# Binder design against an antitoxin SocA-like Panacea domain protein

The target is an antitoxin SocA-like Panacea domain-containing protein from Caulobacterales.

Target sequence: MSDTTVPLGPPYDARAVANLLLSAMEARRLTASNLPLQKLLYFAHGIMLTRHGVPLVDGYFEAWEYGPVHPLIYATFKAYGSGPITLPARRRDLRTGMETAFPAPVDDRVDAIIDQVVSHLGRQRPTRLVHISHAVGGPWDYIANQTGTRAGYGLRISDTVIKDRFHRHMVAVGNEDREDVRDESPPA

Starting binder sequence: QEELREELEEELEELKEEIRRNHRESLQEILAELEEEFDEVLPQLENPEERRRAREIYEEEVEEWEQEFEEIFESFVERLERFFEEEMEELEQQ

The predicted pose of the binder on its target:
């Protein structure tokens, strides 16, 4: 019998963390579609790496055209298309065939990071989140544009790259070195 | 001119292969977790019908994940090919 009452981590199952993000959004009367959820998850992961030195979620992110994507989470919510996600991620119980919940992480660090990310980014438009994720010299930019070929799409963005380059997102995610969020937008 | 086009086409094919490899690895990580759960659950089921049912559910989940990732990969490749077509058109205008 799997023990679903005591989740092990970090790293945590990405679907469990995605559910925390969705719940935190719902608590603020916000909804998320797949693309914004991908960005919030990426930013939460980067904060965990830089603040606490460990990955937040298992798996990895890829550099896609519209920013970092966690493939498992993308696939999990793909059925919603661009529409709002209305149900949390669930898994099928191999014993009964019924869908069951993912146990929520019990971790004060995770709770703080989820609150920070949703508070600063939860109301942003999808296009704004994409622009923030594309920050020059940031993790996505380094991978997507390495070698100067513009052909980095679909490549992994390793936790090392995220940790080393996440500082390019710090103002947008509400960390120190406070600058106007607009200052992180590229000029038109 | 033709050398630049051939270079871009070679880069496209190399990138598609790398992306296919990355997506296969992502899928295998998901399937490995599913298999681990299956290997843990199956021995705990005493009823042969429950064991058969669990195997059927497991196999259905594997097929569903495989299909989902194939669809994602094909969609991604289509967008990548469009990107390279635009690059080729820009070169032809020079």
């Amino acid at each position: 019998m799997s023990d679903t009452t005591v989740p092990l981590g970090p790293p945590y199952d990405a679907r469990a963390v995605a559910n925390l993000l969705l719940s935190a959004m719902e608590a603020r009367r916000l909804t998320a579609s797949n693309l914004p959820l991908q960005k919030l998850l990426y930013f939460a992961h980067g904060i965990m790496l830089t603040r606490h030195g460990v990955p937040l979620v298992d798996g990895y992110f890829e550099a896609w055209e519209y920013g970092p994507v966690h493939p498992l989470i993308y696939a999990t919510f793909k059925a919603y298309g661009s529409g709002p996600i209305t149900l949390p991620a669930r898994r099928r119980d191999l014993r009964t065939g019924m869908e069951t919940a993912f146990p929520a992480p019990v971790d004060d660090r995770v709770d703080a990071i989820i609150d920070q990310v949703v508070s600063h980014l939860g109301r942003q438009r999808p296009t704004r989140l994409v622009h923030i994720s594309h920050a020059v010299g940031g993790p996505w930019d380094y991978i997507a544009n390495q070698t100067g070929t513009r052909a980095g799409y679909g490549l992994r963005i390793s936790d090392t790259v995220i940790k080393d380059r996440f500082h390019r997102h710090m103002v947008a995610v509400g960390n120190e070195d406070r600058e106007d969020v607009r200052d992180e937008s590229p000029p038109a | 001119q033709e050398e630049l086009r051939e270079e871009l086409e070679e880069e496209l094919e190399e990138l598609k292969e790398e992306i296919r490899r990355n997506h296969r690895e992502s899928l295998q990580e998901i399937l490995a977790e599913l298999e681990e759960e299956f290997d843990e659950v199956l021995p705990q089921l005493e009823n042969p019908e429950e064991r058969r049912r669990a195997r059927e559910i497991y196999e259905e989940e594997v097929e569903e994940w495989e299909q989902e990732f194939e669809e994602i990969f094909e969609s991604f490749v289509e967008r990548l090919e469009r990107f390279f077509e635009e690059e080729m058109e820009e070169l032809e205008q020079q």

Every structure and binding outcome here is a computed prediction; none has been measured.

## 1. L15→H

For binding to the target, is L15→H a predicted upgrade or downgrade from the starting design?

Result: An upgrade. In the binder's first helix, L15 only grazes target loop residues Y153 and L155. Histidine rests against target G152 and L155 and hydrogen-bonds to the Y153 backbone. A ring that can both pack and bond probably suits this exposed backbone, outweighing the contacts lost between binder I19 and target Y153, and between binder N22 and S26 and target Y60. This design becomes the reference, the best so far, on which further mutations are made.

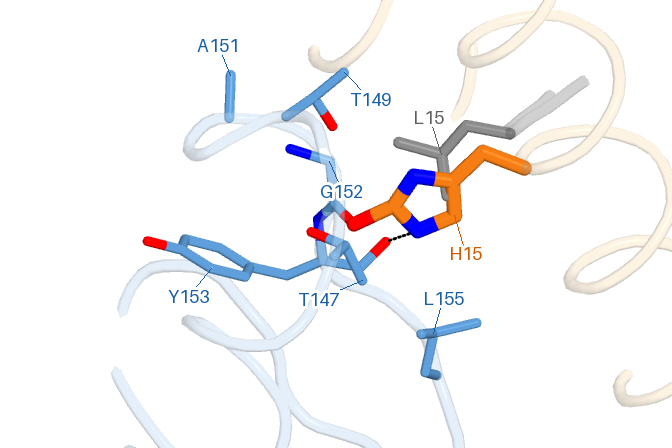
L15→H beside target G152, Y153 and L155, with the old side chain gray, the new one orange and target residues blue. These views use one predicted model apiece and draw its polar contacts as dashes; the text goes by what most predictions agree on, which may be fewer bonds.

## 2. S26→N + F84→Y

Does S26→N + F84→Y make the modelled association less stable?

Result: No, it is predicted to become more stable. In the first helix, S26 hardly reaches target R156, whereas the longer asparagine hydrogen-bonds to both R156 and E62. Binder N22 and H23 give up their own bonds to those residues. In the second helix, Y84 brushes target T149, where phenylalanine has no lasting contact. The asparagine looks the likelier contributor, though neither mutation is tested alone. Both enter the reference.

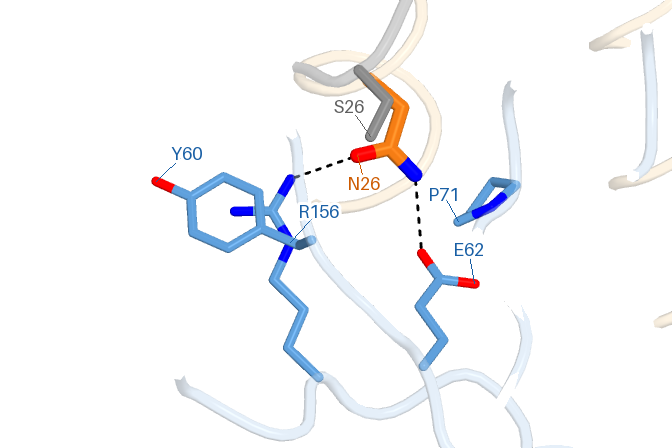
S26→N with target Y60, E62 and R156.

## 3. D39→Q + F76→Q

Suppose D39→Q + F76→Q were present: would the binder be expected to bind more poorly?

Result: No, it is predicted to bind better. Position 39, in the first helix, has no persistent target contact either way. In the second helix, F76 lies against target W64, Y153 and G154, while glutamine keeps only W64. Meanwhile, binder E11 and H15 gain hydrogen bonds to the backbone of target R150 and A151, respectively. Removing the bulky ring may let that loop settle differently, but the two mutations are not separated. Both are kept.

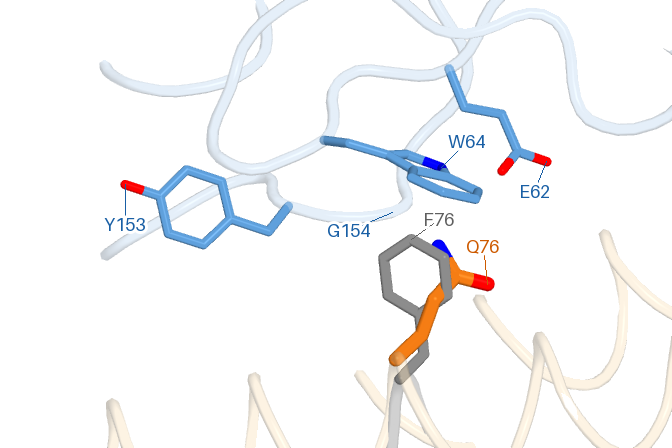
F76→Q with target W64, Y153 and G154.

## 4. E61→R + F69→L

Does E61→R + F69→L strengthen predicted binding?

Result: No, computed binding gets weaker. Both sit in the second helix, where E61 forms a salt bridge with R92 on a target strand. Arginine trades this for a hydrogen bond to the R92 backbone and puts positive charge near target R91, a probable cost. F69 lightly touches target P71, L72 and A75, while leucine only skims Y60. Binder E11 also loses its bond to target R150. The reference stands.

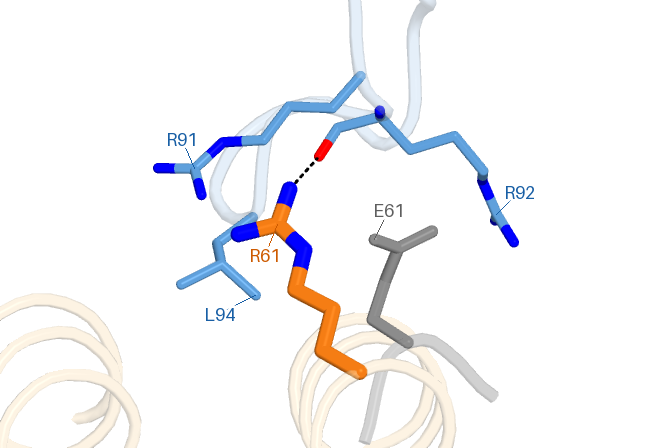
E61→R with target R91, R92 and L94.

## 5. E11→Q + E33→W

What verdict describes the predicted binding consequence of E11→Q + E33→W?

Result: Decline, and a large one. In the first helix, E11 lies against target T149 and hydrogen-bonds to the R150 backbone. Farther along, E33 forms a salt bridge with target R15, although it also sits near the like-charged D13. Neither replacement holds a stable contact, and binder L8 loses touch with target R150. Giving up these polar attachments plausibly explains the drop, though the share of each is unknown. Neither mutation is kept.

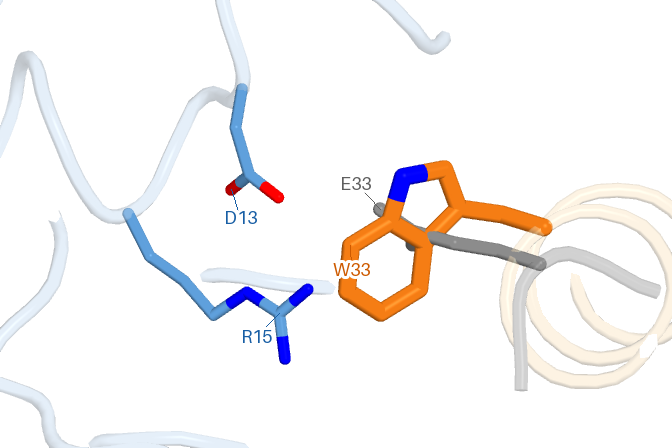
E33→W with target D13 and R15.

## 6. E11→S + I57→V + Q76→N

Would E11→S + I57→V + Q76→N be expected to help or hurt the interaction?

Result: Hurt, and badly, in the prediction. All three side chains get shorter. Serine loses the hold E11 has on target T149 and R150, and binder L8 again leaves R150. In the second helix, valine retains target R92 and L94 but no longer reaches G97, while N76 still meets target W64. Reduced reach may be the problem, but no single mutation can be blamed. The reference is unchanged.

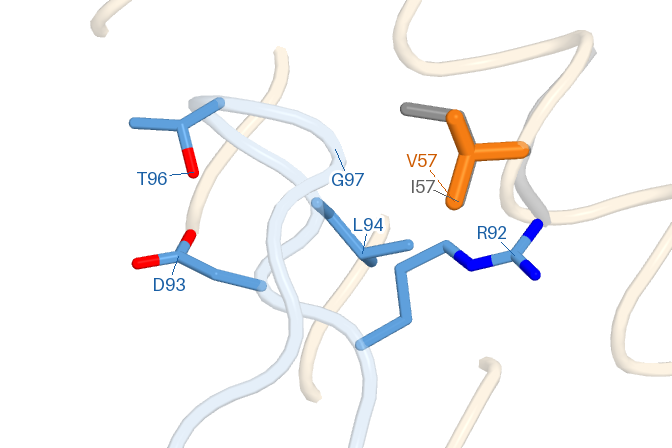
I57→V with target R92, L94 and G97.

## 7. E11→D + N26→K + F38→L

Is E11→D + N26→K + F38→L a predicted upgrade or downgrade for binding?

Result: A large downgrade. All three lie in the first helix. Aspartate keeps the charge of E11 but loses its contacts with target T149 and R150. Since glutamine also loses them, this contact seems to need both length and charge. Lysine gives up the N26 hydrogen bonds to target E62 and R156 and leans on L72 instead. L38 touches target L94 as phenylalanine does, and binder R53 comes near the like-charged target R92. With several possible causes, the whole set is dropped.

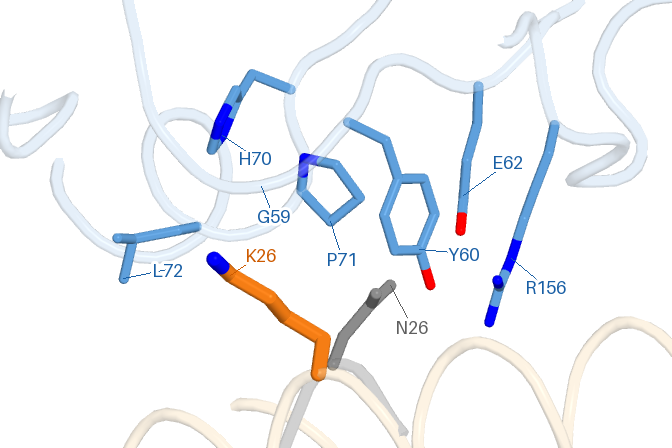
N26→K with target E62, L72 and R156.

## 8. E33→L + E61→Q + F69→Q

Does E33→L + E61→Q + F69→Q make the computed association less stable?

Result: Yes, it is predicted to be much less stable. Leucine abandons the E33 salt bridge to target R15 and finds no replacement. Neutral Q61 cannot form the salt bridge to target R92 and only brushes R92 and L94. Q69, like leucine earlier, leaves target P71, L72 and A75 for a faint contact with Y60. The lost charge pairs are the likeliest cause, though position 69 may contribute. The reference stays.

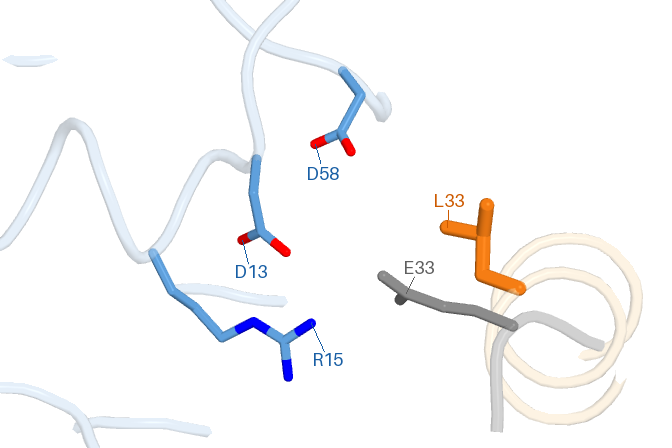
E33→L with target D13, R15 and D58.

## 9. A54→L

Suppose A54→L were present: would the model show a poorer binder?

Result: Yes, a far poorer one is predicted. In the second helix, A54 sits at the edge of contact with target L94. Leucine presses against L94, and binder L34 joins it, but binder F38 loses its own contact there and E37 moves near the like-charged target D93. The extra bulk seems to disturb an existing fit, so added hydrophobic contact is not necessarily a gain. Alanine stays.

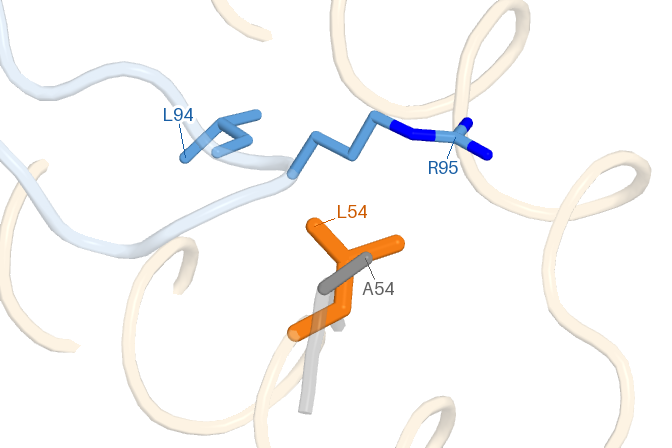
A54→L with target L94 and R95.

## 10. Q76→L + F83→Y

Does Q76→L + F83→Y strengthen binding in the prediction?

Result: No, predicted binding stays about the same. Both are in the second helix. Leucine meets target W64 as glutamine does. Tyrosine preserves the F83 contacts with target R150 and A151 and adds a hydrogen bond to the R150 backbone. That bond may merely replace one to water, or the two mutations may offset each other. Neither is adopted.

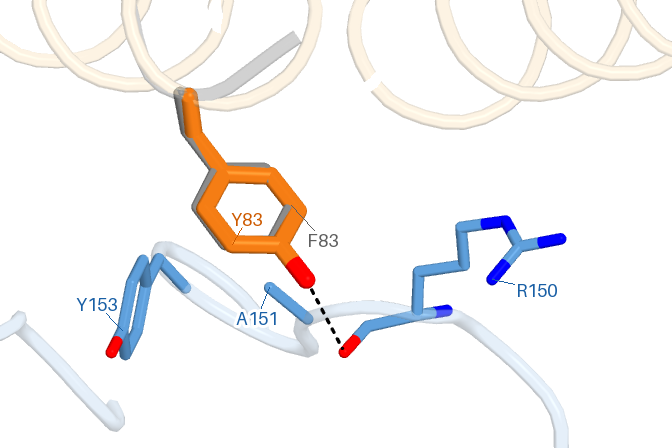
F83→Y with target R150, A151 and Y153.

## 11. I19→L + H23→Q + E33→K

Which verdict sums up the computed binding effect of I19→L + H23→Q + E33→K?

Result: Improvement. Along the first helix, L19 keeps the isoleucine's contact with target G154, and Q23 hydrogen-bonds to target E62, which H23 does not steadily reach in the reference. K33 forms salt bridges with target D13 and D58, at the price of sitting near the positive R15. This mixed patch seems to offer partners to either charge, but little to tryptophan or leucine. Binder Q76 also leaves target W64 to bond with E62 and touch Y153. The gain belongs to the set, and all three enter the reference.

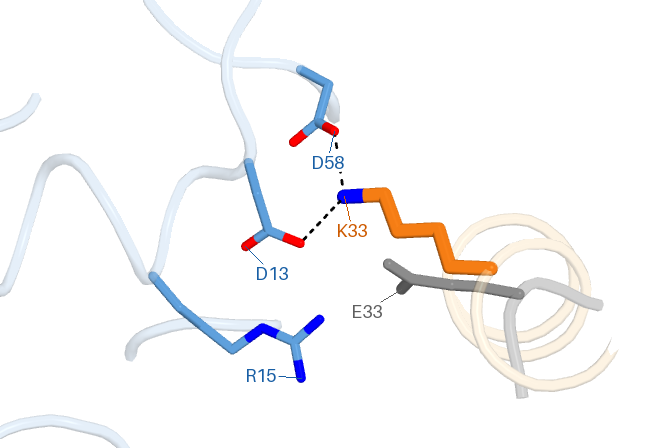
E33→K with target D13, R15 and D58.

## 12. E29→M

Is E29→M predicted to help or hurt the interaction?

Result: Neither, really. In the first helix, E29 just grazes target G59, while methionine lies against both D58 and G59. This polar loop probably offers little reward for a hydrophobic side chain. The reference keeps E29.

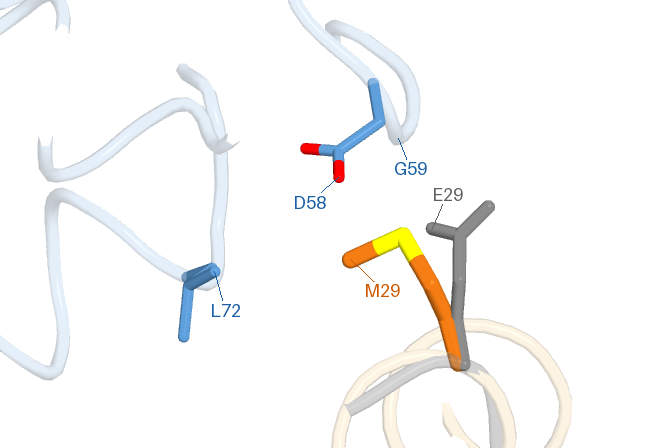
E29→M with target D58, G59 and L72.

## 13. H15→S + I72→W

For modelled binding, is H15→S + I72→W an upgrade or a downgrade?

Result: A steep downgrade. Serine loses the histidine's contacts with target A151, G152 and L155 and its bond to the Y153 backbone, only skimming T149. In the second helix, tryptophan keeps the I72 contacts with target W64 and Y74 and adds P71. However, binder Q76 loses target E62 and Y153, and binder R79 also loses Y153. A loosened hold on this loop would fit the earlier benefit of H15, though the tryptophan's bulk may contribute. Both are discarded.

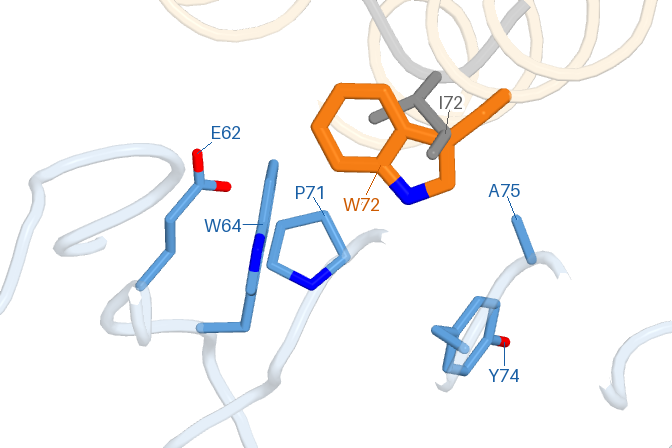
I72→W with target W64, P71 and Y74.

## 14. E29→M + V41→T

Does E29→M + V41→T leave the predicted association less stable?

Result: No, computed stability is about the same. Methionine again covers target D58 and G59. Late in the first helix, threonine, similar in shape to valine, keeps the contact with target R95, while binder I57 slips off target G97. Since E29→M alone changes little, V41→T appears tolerated too. The reference is retained.

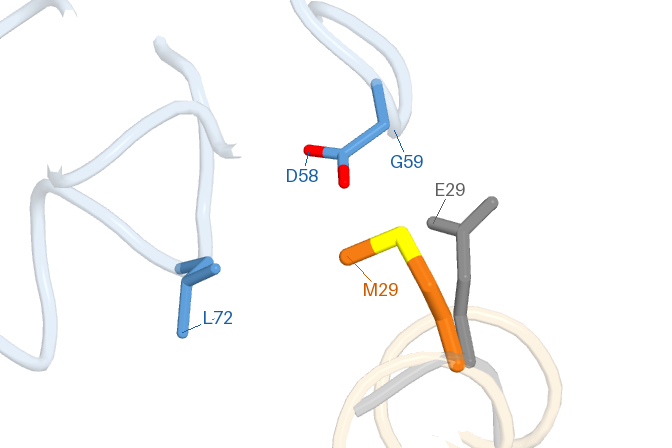
E29→M with target D58, G59 and L72.

## 15. I30→V

Suppose I30→V were present: would predicted binding be poorer?

Result: No, it is expected to be about as good as before. At this first-helix position, both isoleucine and valine rest against L72 on a target helix, so the extra carbon seems dispensable. The reference keeps I30.

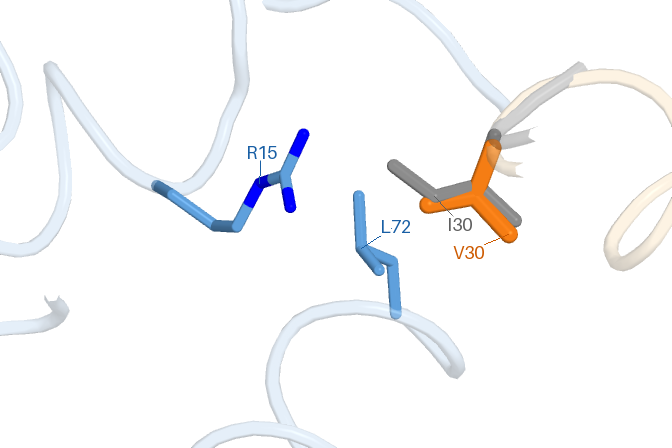
I30→V with target R15 and L72.

## What the predictions favor for this target

The best overall is design 11, which carries L15→H + I19→L + H23→Q + S26→N + E33→K + D39→Q + F76→Q + F84→Y. It is predicted to bind far better than the starting design, with a confidently modelled interface.

Final binder sequence: QEELREELEEELEEHKEELRRNQRENLQEILAKLEEEFQEVLPQLENPEERRRAREIYEEEVEEWEQEFEEIFESQVERLERFYEEEMEELEQQ

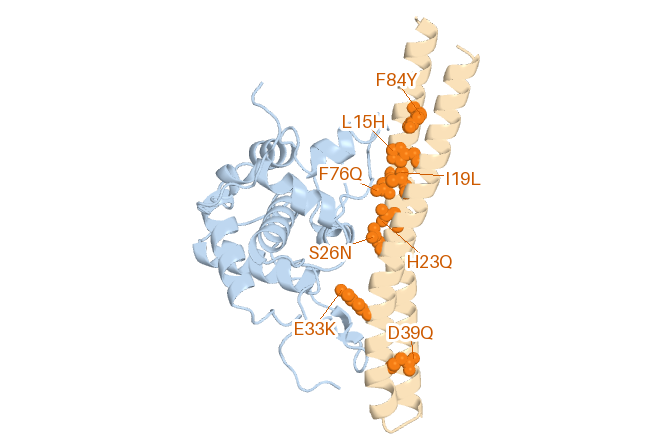
The whole final complex, with the target pale blue, the binder pale orange and side chains that differ from the start as orange spheres.

The predictions favor a side chain at binder position 15 that both packs against the target's A151–L155 loop and bonds to its backbone; histidine gives the only gain traced to a single mutation. Evidence from combined mutations favors amides at binder 23, 26 and 76 around target E62, with N26 also reaching target R156. It also favors matched charges: binder K33 facing target D13 and D58, and binder E61 facing target R92. The modelled interface adds salt bridges from binder E25, E60 and R79 to target R156, R92 and E65, respectively, and from binder E68 and E71 to target K78, none tested by mutation.

Nonpolar side chains supply much of the rest. Binder F38 and I57 meet target L94, I30 and W65 meet target L72, F69 meets target P71, I72 meets target W64 and Y74, and F83 meets target R150 and A151. Binder positions 29, 30 and 41 tolerate the replacements tried.

The predictions disfavor added bulk at binder position 54 and, less directly, hydrophobic residues at 33, loss of negative charge at 61 and serine at 15. Binder E11 is also worth keeping: every design that replaces it fares much worse, although each carries other mutations and E11 is not among the final interface contacts.